# Reading a minibinder's interface with a sigma factor domain

A tyrosine, its ring available for packing and its hydroxyl for hydrogen bonding, marks one end of this binding site. The target is an RNA polymerase sigma factor 70 region 4 type 2 domain-containing protein from Bacillota, and the binder is a 72-residue minibinder. Every structure and binding effect here is computed, and however plausible, none has been measured.

Target sequence: MLIYLLTLIDNEGDRQTFTAIYQEYHVQMEKVALRILSEHNDAEDAVQNAWIQVIKHFHKVSEIPCEELLFWLISITKNEALMILRKRRKTVPLENWDATTEVWNHDMNYQEIVALFTRLPETYRVTLEMKFLLQYTDHEIAQHLGISETAVSTRVNRGRTLLRELAIKEGLHL

Starting binder: SSKTEGLTGAERKQLKEDRAIAIIPLMAKVDAYFLKRIAKSTSDKKKKRLSRRRNRVGNFLLRKLKATINSN

The two are predicted to dock like this:
Amino acid sequence: MLIYLLTLIDNEGDRQTFTAIYQEYHVQMEKVALRILSEHNDAEDAVQNAWIQVIKHFHKVSEIPCEELLFWLISITKNEALMILRKRRKTVPLENWDATTEVWNHDMNYQEIVALFTRLPETYRVTLEMKFLLQYTDHEIAQHLGISETAVSTRVNRGRTLLRELAIKEGLHL
Amino acid sequence: SSKTEGLTGAERKQLKEDRAIAIIPLMAKVDAYFLKRIAKSTSDKKKKRLSRRRNRVGNFLLRKLKATINSN
Repeated sequence: MLIYLLTLIDNEGDRQTFTAIYQEYHVQMEKVALRILSEHNDAEDAVQNAWIQVIKHFHKVSEIPCEELLFWLISITKNEALMILRKRRKTVPLENWDATTEVWNHDMNYQEIVALFTRLPETYRVTLEMKFLLQYTDHEIAQHLGISETAVSTRVNRGRTLLRELAIKEGLHL
Repeated sequence: SSKTEGLTGAERKQLKEDRAIAIIPLMAKVDAYFLKRIAKSTSDKKKKRLSRRRNRVGNFLLRKLKATINSN
């Protein structure tokens, strides 16, 4: 996908900037699209369409603060997945399109998120709370838990992935 | 924000994302606090009040999570 998308960009500096953005975010956009569409080919189409929109508006994208860029890319991905989902509705009886809307407009209450987090092993929960909620350094966590900094870094990286997956899941059902 | 000066684009993005997903452990801590308070209550009226507060605070944190993930 990336090599194809780069053929749509004429400026070398813009290709370098786009490559950095793509490498940082494409996995998360793919997960979002797949959660909405539940079909890999449609999810790939949604992500490709989202990146084409990013390229068409690249002058605006390059101006977005880094801390906001993820949420902007997720918004575009959701919109493109919605367009594909609407095309599916044209082949579904009218009385059944509400079920499709319900699937991905469903508000998950906060208790479901809490339940998913509390199912994590205690060692992960404590490490994640210290790192992300209390903003402890890996060194401070290692001293507190009596483990190596390498073990802390491994738990933090795995925990970040788990929390990202939870946040994306809830953003799709929200 | 202004405190991200001197970081790479990837590092700034990771800090923003980490701030957003930190809301999940906060939600769990707050929910556990209310559940402990409800369990200690001997009054059904007090349990109902605490349950309404639990839901309001939990749903507020959920809206903050959604807004942070979806912000421009």

The binder's first helix lies along the target's I113, F117, F132 and L133 and reaches R160 and R164, while its second meets the tyrosine, Y110. Each step modifies the working design, the best so far, and is compared with it. Substitutions always refer to the binder.

## Step 1: Q14Y, K66R and S71D

Q14 rests against the target's R160, while K66 and S71 have no lasting partner. Are these substitutions likely to make the binder stickier?

Prediction: No, likely less sticky. The binder moves, Y14 hydrogen-bonds to R160, and R66 bonds to the backbone of the target's M108. D71 stays free. These added bonds do not explain the decline.

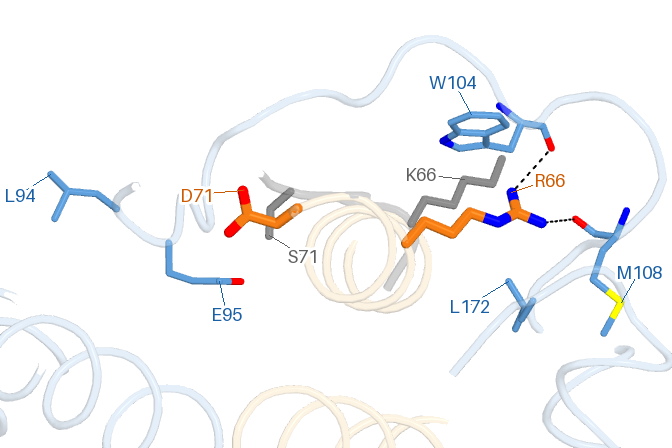
K66R and S71D with target residues including W104, M108 and L172; in close-ups, old side chains are gray, new ones orange and target residues blue. Dashes in these pictures mark polar contacts in a single prediction; the description keeps to bonds found in a majority of the models.

## Step 2: S1K

S1, at the binder's tip, makes no regular contact with the target. Is S1K likely to hurt the interaction?

Prediction: No, it probably stays about the same. Although the binder resettles and its R37 meets the target's E44, K1 remains unengaged, which may be why it matters little. The starting binder remains the working design.

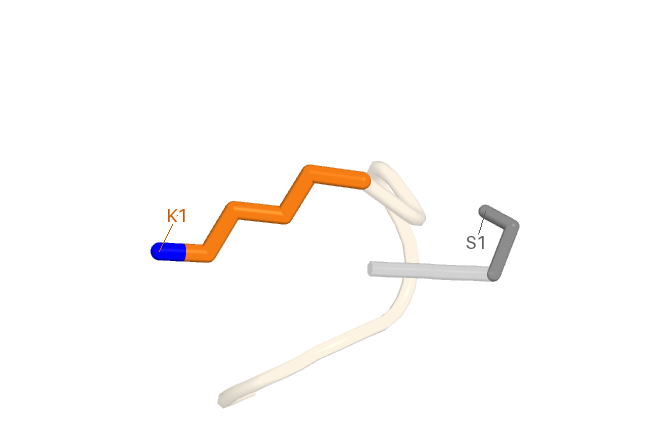
S1K, with no target residue near enough to draw.

## Step 3: A20L, M27Y and R54F

A20 is unengaged, M27 lies against the target's Y110 and I113, and R54 has a backbone hydrogen bond with Y110. Is the interaction likely to be reinforced?

Prediction: No, likely badly undermined. No reliable bound arrangement emerges. Two new rings may crowd Y110, though the blame cannot be divided.

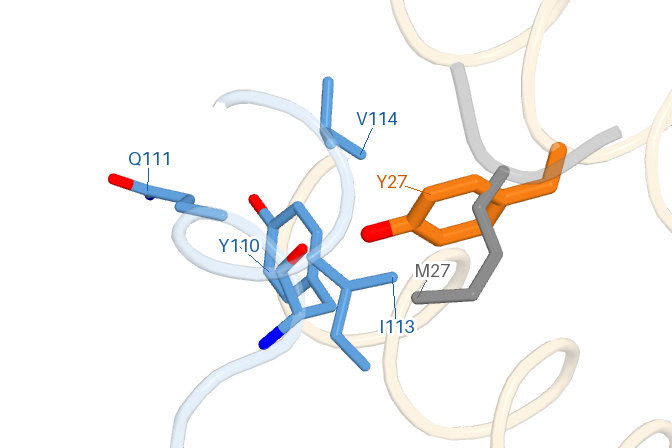
M27Y laid onto the earlier pose, beside target Y110, Q111, I113 and V114.

## Step 4: G9F, L26N and L65I

G9 has no partner, L26 sits against the target's L133, and L65 grazes I113. What is the effect on binding, in brief?

Prediction: Strongly negative. The variant cannot be placed with confidence. Polar asparagine may be a poor neighbor for L133, but either accompanying substitution could contribute.

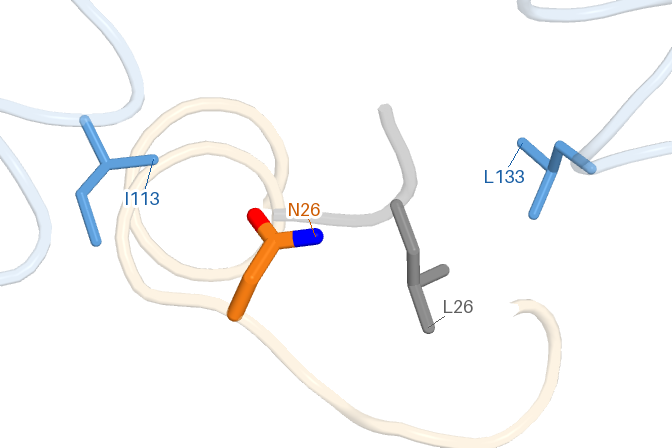
L26N laid onto the earlier pose, near target I113 and L133.

## Step 5: N59W and T68L

N59 leans on the target's Y110, and T68 is free. Are these substitutions likely to make the binder stickier?

Prediction: No, likely far less sticky. The binding position becomes uncertain. Tryptophan can stack with tyrosine, but may be too bulky here, and T68L is not tested separately.

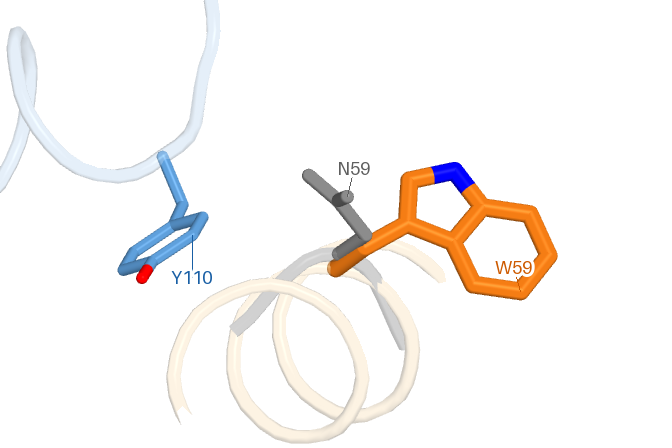
N59W laid onto the earlier pose, beside target Y110.

## Step 6: I21V and L26I

I21 nestles against the target's R160 and L163, and L26 against L133. Are these substitutions likely to hurt the interaction?

Prediction: Yes, probably severely. No convincing complex forms in the model. Both side chains stay hydrophobic, but valine is shorter and isoleucine branches nearer the backbone than leucine, so reach and shape may matter.

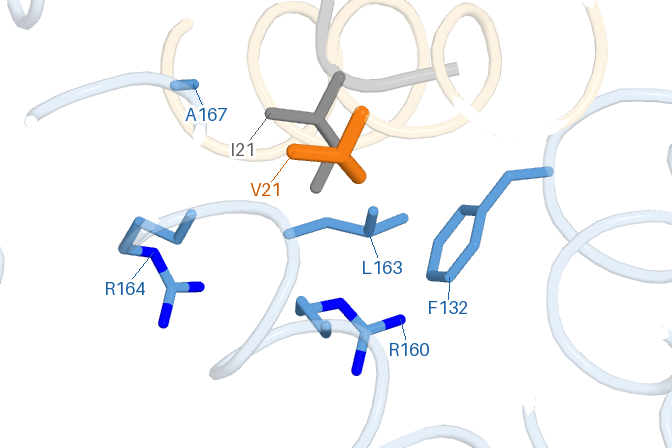
I21V laid onto the earlier pose, among target residues including F132, R160 and L163.

## Step 7: E17A and K66R

E17 forms a salt bridge with the target's R164, while K66 has no regular partner. Is the interaction likely to be reinforced?

Prediction: No, likely undermined. A17 only brushes R164, and R66 only brushes D107. As the binder moves, its Y33 and R37 reach the target's M1 and N41. Losing the salt bridge is a plausible cost, although K66R also appears in the setback of step 1.

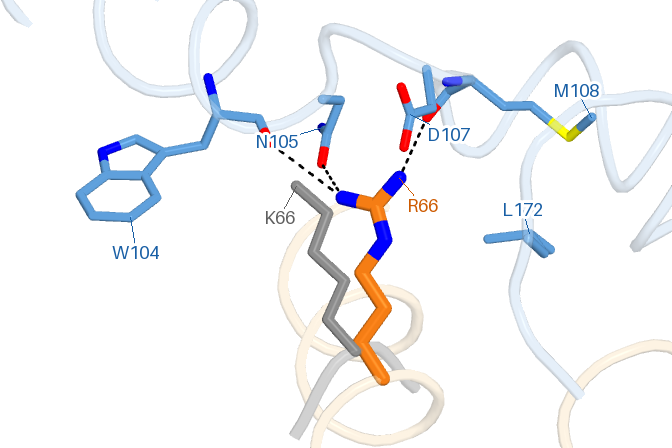
K66R with target residues including W104, D107 and M108.

## Step 8: R54H and G58N

R54 has its backbone hydrogen bond with the target's Y110, which G58 lightly touches. What is the effect on binding?

Prediction: Strongly negative. The model finds no dependable placement. Glycine may leave room for Y110 that asparagine takes away, or histidine may be a poor stand-in for the long, positive arginine.

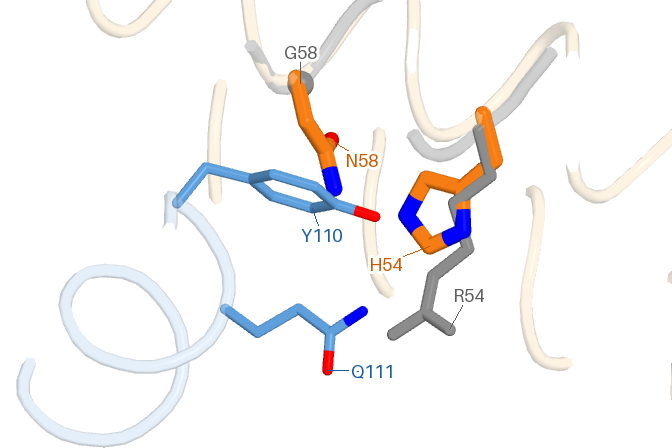
G58N and R54H laid onto the earlier pose, beside target Y110 and Q111.

## Step 9: K13M, P25I and A28N

K13 is unengaged, P25 contacts the target's F117 and L163, and A28 also meets F117. Are these substitutions likely to make the binder stickier?

Prediction: Yes, likely stickier. I25 fits against F117, L128, E129 and L133. N28 keeps F117 and hydrogen-bonds to T118 and the backbone of V114, while M13 stays free. The binder's I24 trades F117 and L163 for L174, L65 settles on I113, and N59 leaves Y110.

Isoleucine probably fills this hydrophobic patch more fully and restores the helical hydrogen bond that proline cannot donate, though its share is not isolated. All three substitutions enter the working design.

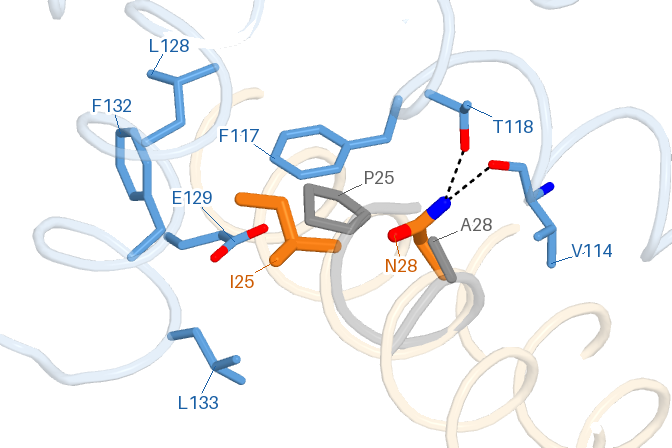
P25I and A28N with target residues including F117, T118, L128 and L133.

## Step 10: V30F and R54E

V30 contacts the target's I3 and Y4, and R54 now just skims Y110 and Q111. Are these substitutions likely to hurt the interaction?

Prediction: Yes, probably a great deal. The complex can no longer be modelled confidently. Phenylalanine may overfill valine's space, and reversing the charge at 54 could add to the trouble.

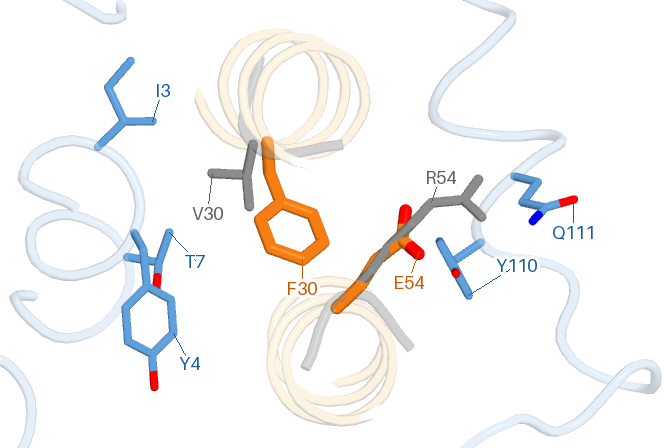
V30F and R54E laid onto the earlier pose, near target I3, Y4, Y110 and Q111.

## Step 11: I24D and R37K

I24 touches the target's I113 and L174, and R37 forms a salt bridge with E44. Is the interaction likely to be reinforced?

Prediction: No, likely severely undermined. No trustworthy placement remains. R37K preserves charge, so the likelier culprit is aspartate, which is costly to bury among hydrophobic side chains.

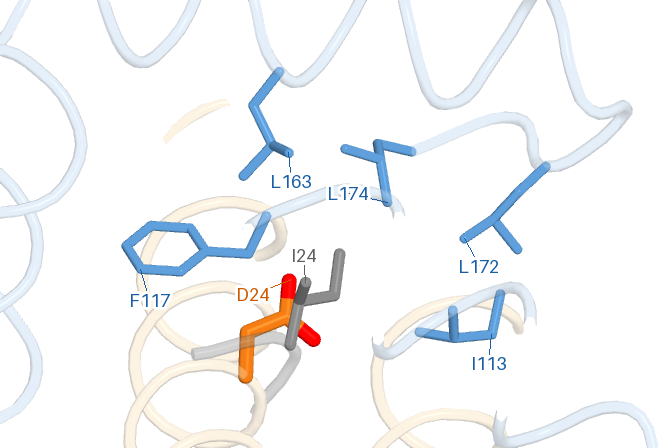
I24D laid onto the earlier pose, among target residues including I113, F117 and L174.

## Step 12: Q14T and R53Q

Q14 now only grazes the target's R160, while R53 forms a salt bridge with D45. What is the effect on binding?

Prediction: Negative. T14 still grazes R160, but neutral Q53 loses the bridge and makes only faint contact with Y4 and Q48. The missing charge pair is the likelier cause.

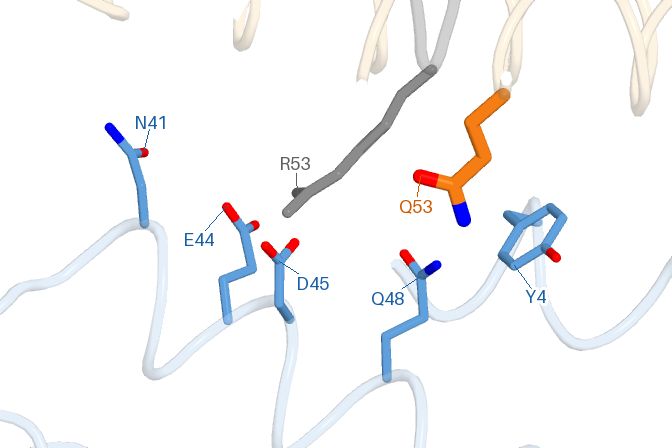
R53Q with target residues including Y4, D45 and Q48.

## Step 13: Q14K, K46N and L65D

Q14 is at the fringe of the target's R160, K46 rests on N41, and L65 on I113. Are these substitutions likely to make the binder stickier?

Prediction: No, likely much less sticky. K14 brings positive charge close to R160, while N46 and D65 lose their partners. The binder shifts, gaining a salt bridge from its E17 to R160 but losing the hydrogen bond from its N55 to Y110, among other changes. Repulsion and lost hydrophobic contact probably both contribute.

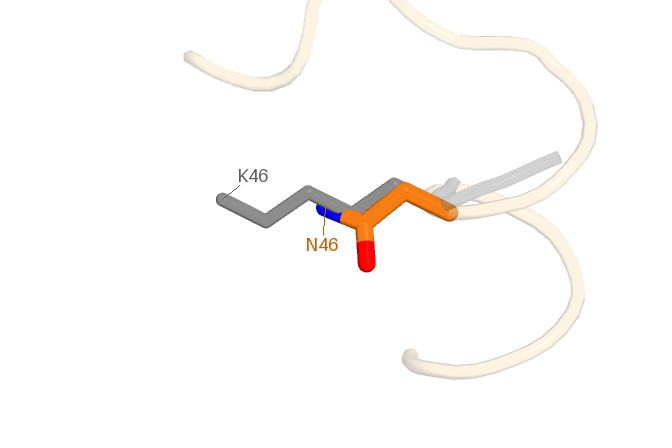
K46N, with no target residue within drawing range.

## Step 14: L62K

L62 lies against the target's Y110. Is L62K likely to hurt the interaction?

Prediction: No, it should actually help. K62 contacts Y110 and I113 and hydrogen-bonds to the backbone of M108, while the binder's N59 returns to Y110. Lysine seems to suit this edge because its carbon chain can pack while its amino group reaches a polar loop. L62K joins the working design.

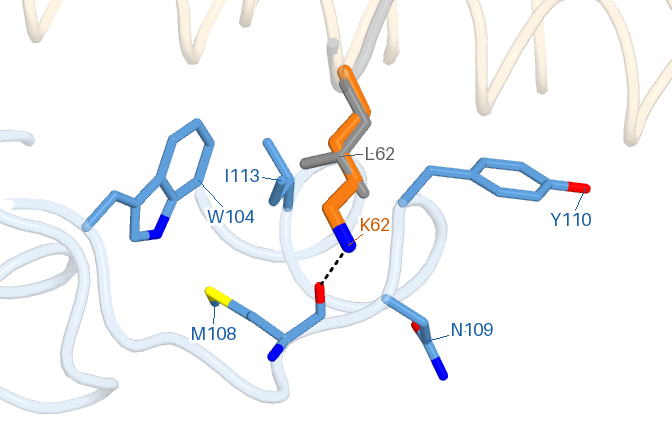
L62K with target residues including M108, Y110 and I113.

## Step 15: N28A and N55D

N28 touches the target's V114 and F117 and hydrogen-bonds to T118 and the V114 backbone. N55 both touches and hydrogen-bonds to Y110. Is the interaction likely to be reinforced?

Prediction: Yes, likely reinforced. A28 keeps only F117, while D55 retains both interactions with Y110. The binder's R54 settles against Y110 and Q111 as N59 and K62 leave the tyrosine.

Aspartate may accept a stronger hydrogen bond, or alanine may stabilize the helix. Either way, N28's bonds appear dispensable, which points toward P25I as the main contributor in step 9. Both substitutions are kept.

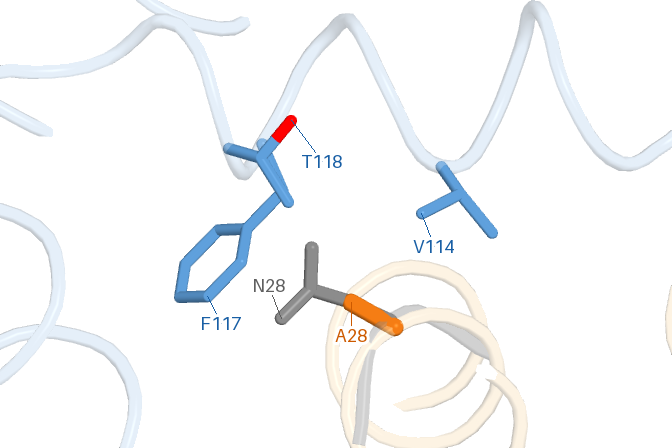
N28A with target V114, F117 and T118.

## What this target wants

The best design comes from step 15 and is predicted to bind far better than the start, with a confidently modelled interface. It carries K13M, P25I, N55D and L62K, with position 28 back to alanine.

Final binder: SSKTEGLTGAERMQLKEDRAIAIIILMAKVDAYFLKRIAKSTSDKKKKRLSRRRDRVGNFLKRKLKATINSN

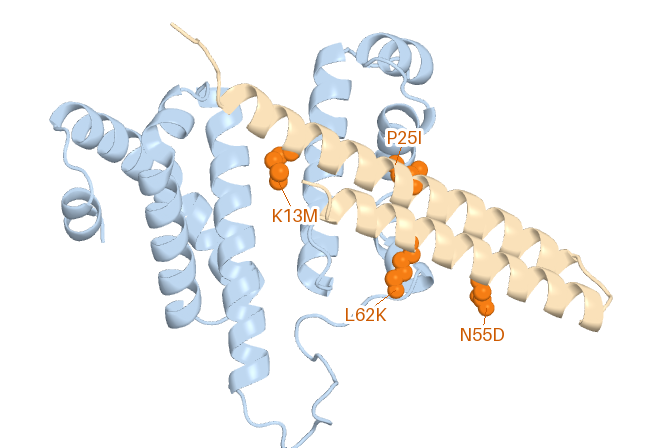
The final complex, with the target pale blue, the binder pale orange and side chains that differ from the start as orange spheres.

The predictions favor a closely fitted hydrophobic middle. The binder's I21, I24, I25, L26, M27 and A28 cover a strip including the target's I113, F117, L128, F132 and L133, with L65 also on I113 and I69 on L172 and L174.

Around that strip, they favor complementary charges: the binder's E17 and D18 toward the target's R160, E17 also toward R164, and K29 toward E129. In the final model, the binder's K62 and K66 both form salt bridges with D107. At Y110, the favored arrangement is a small hydrogen-bond acceptor at binder position 55, with arginine kept at 54.

The predictions disfavor acids at binder positions 24 and 65, positive charge facing R160, added bulk around Y110, removal of salt bridges, and even modest reshaping at 21 and 26. These cautions come from combined substitutions, so each is an inference; L62K is the only predicted gain traced to a single change.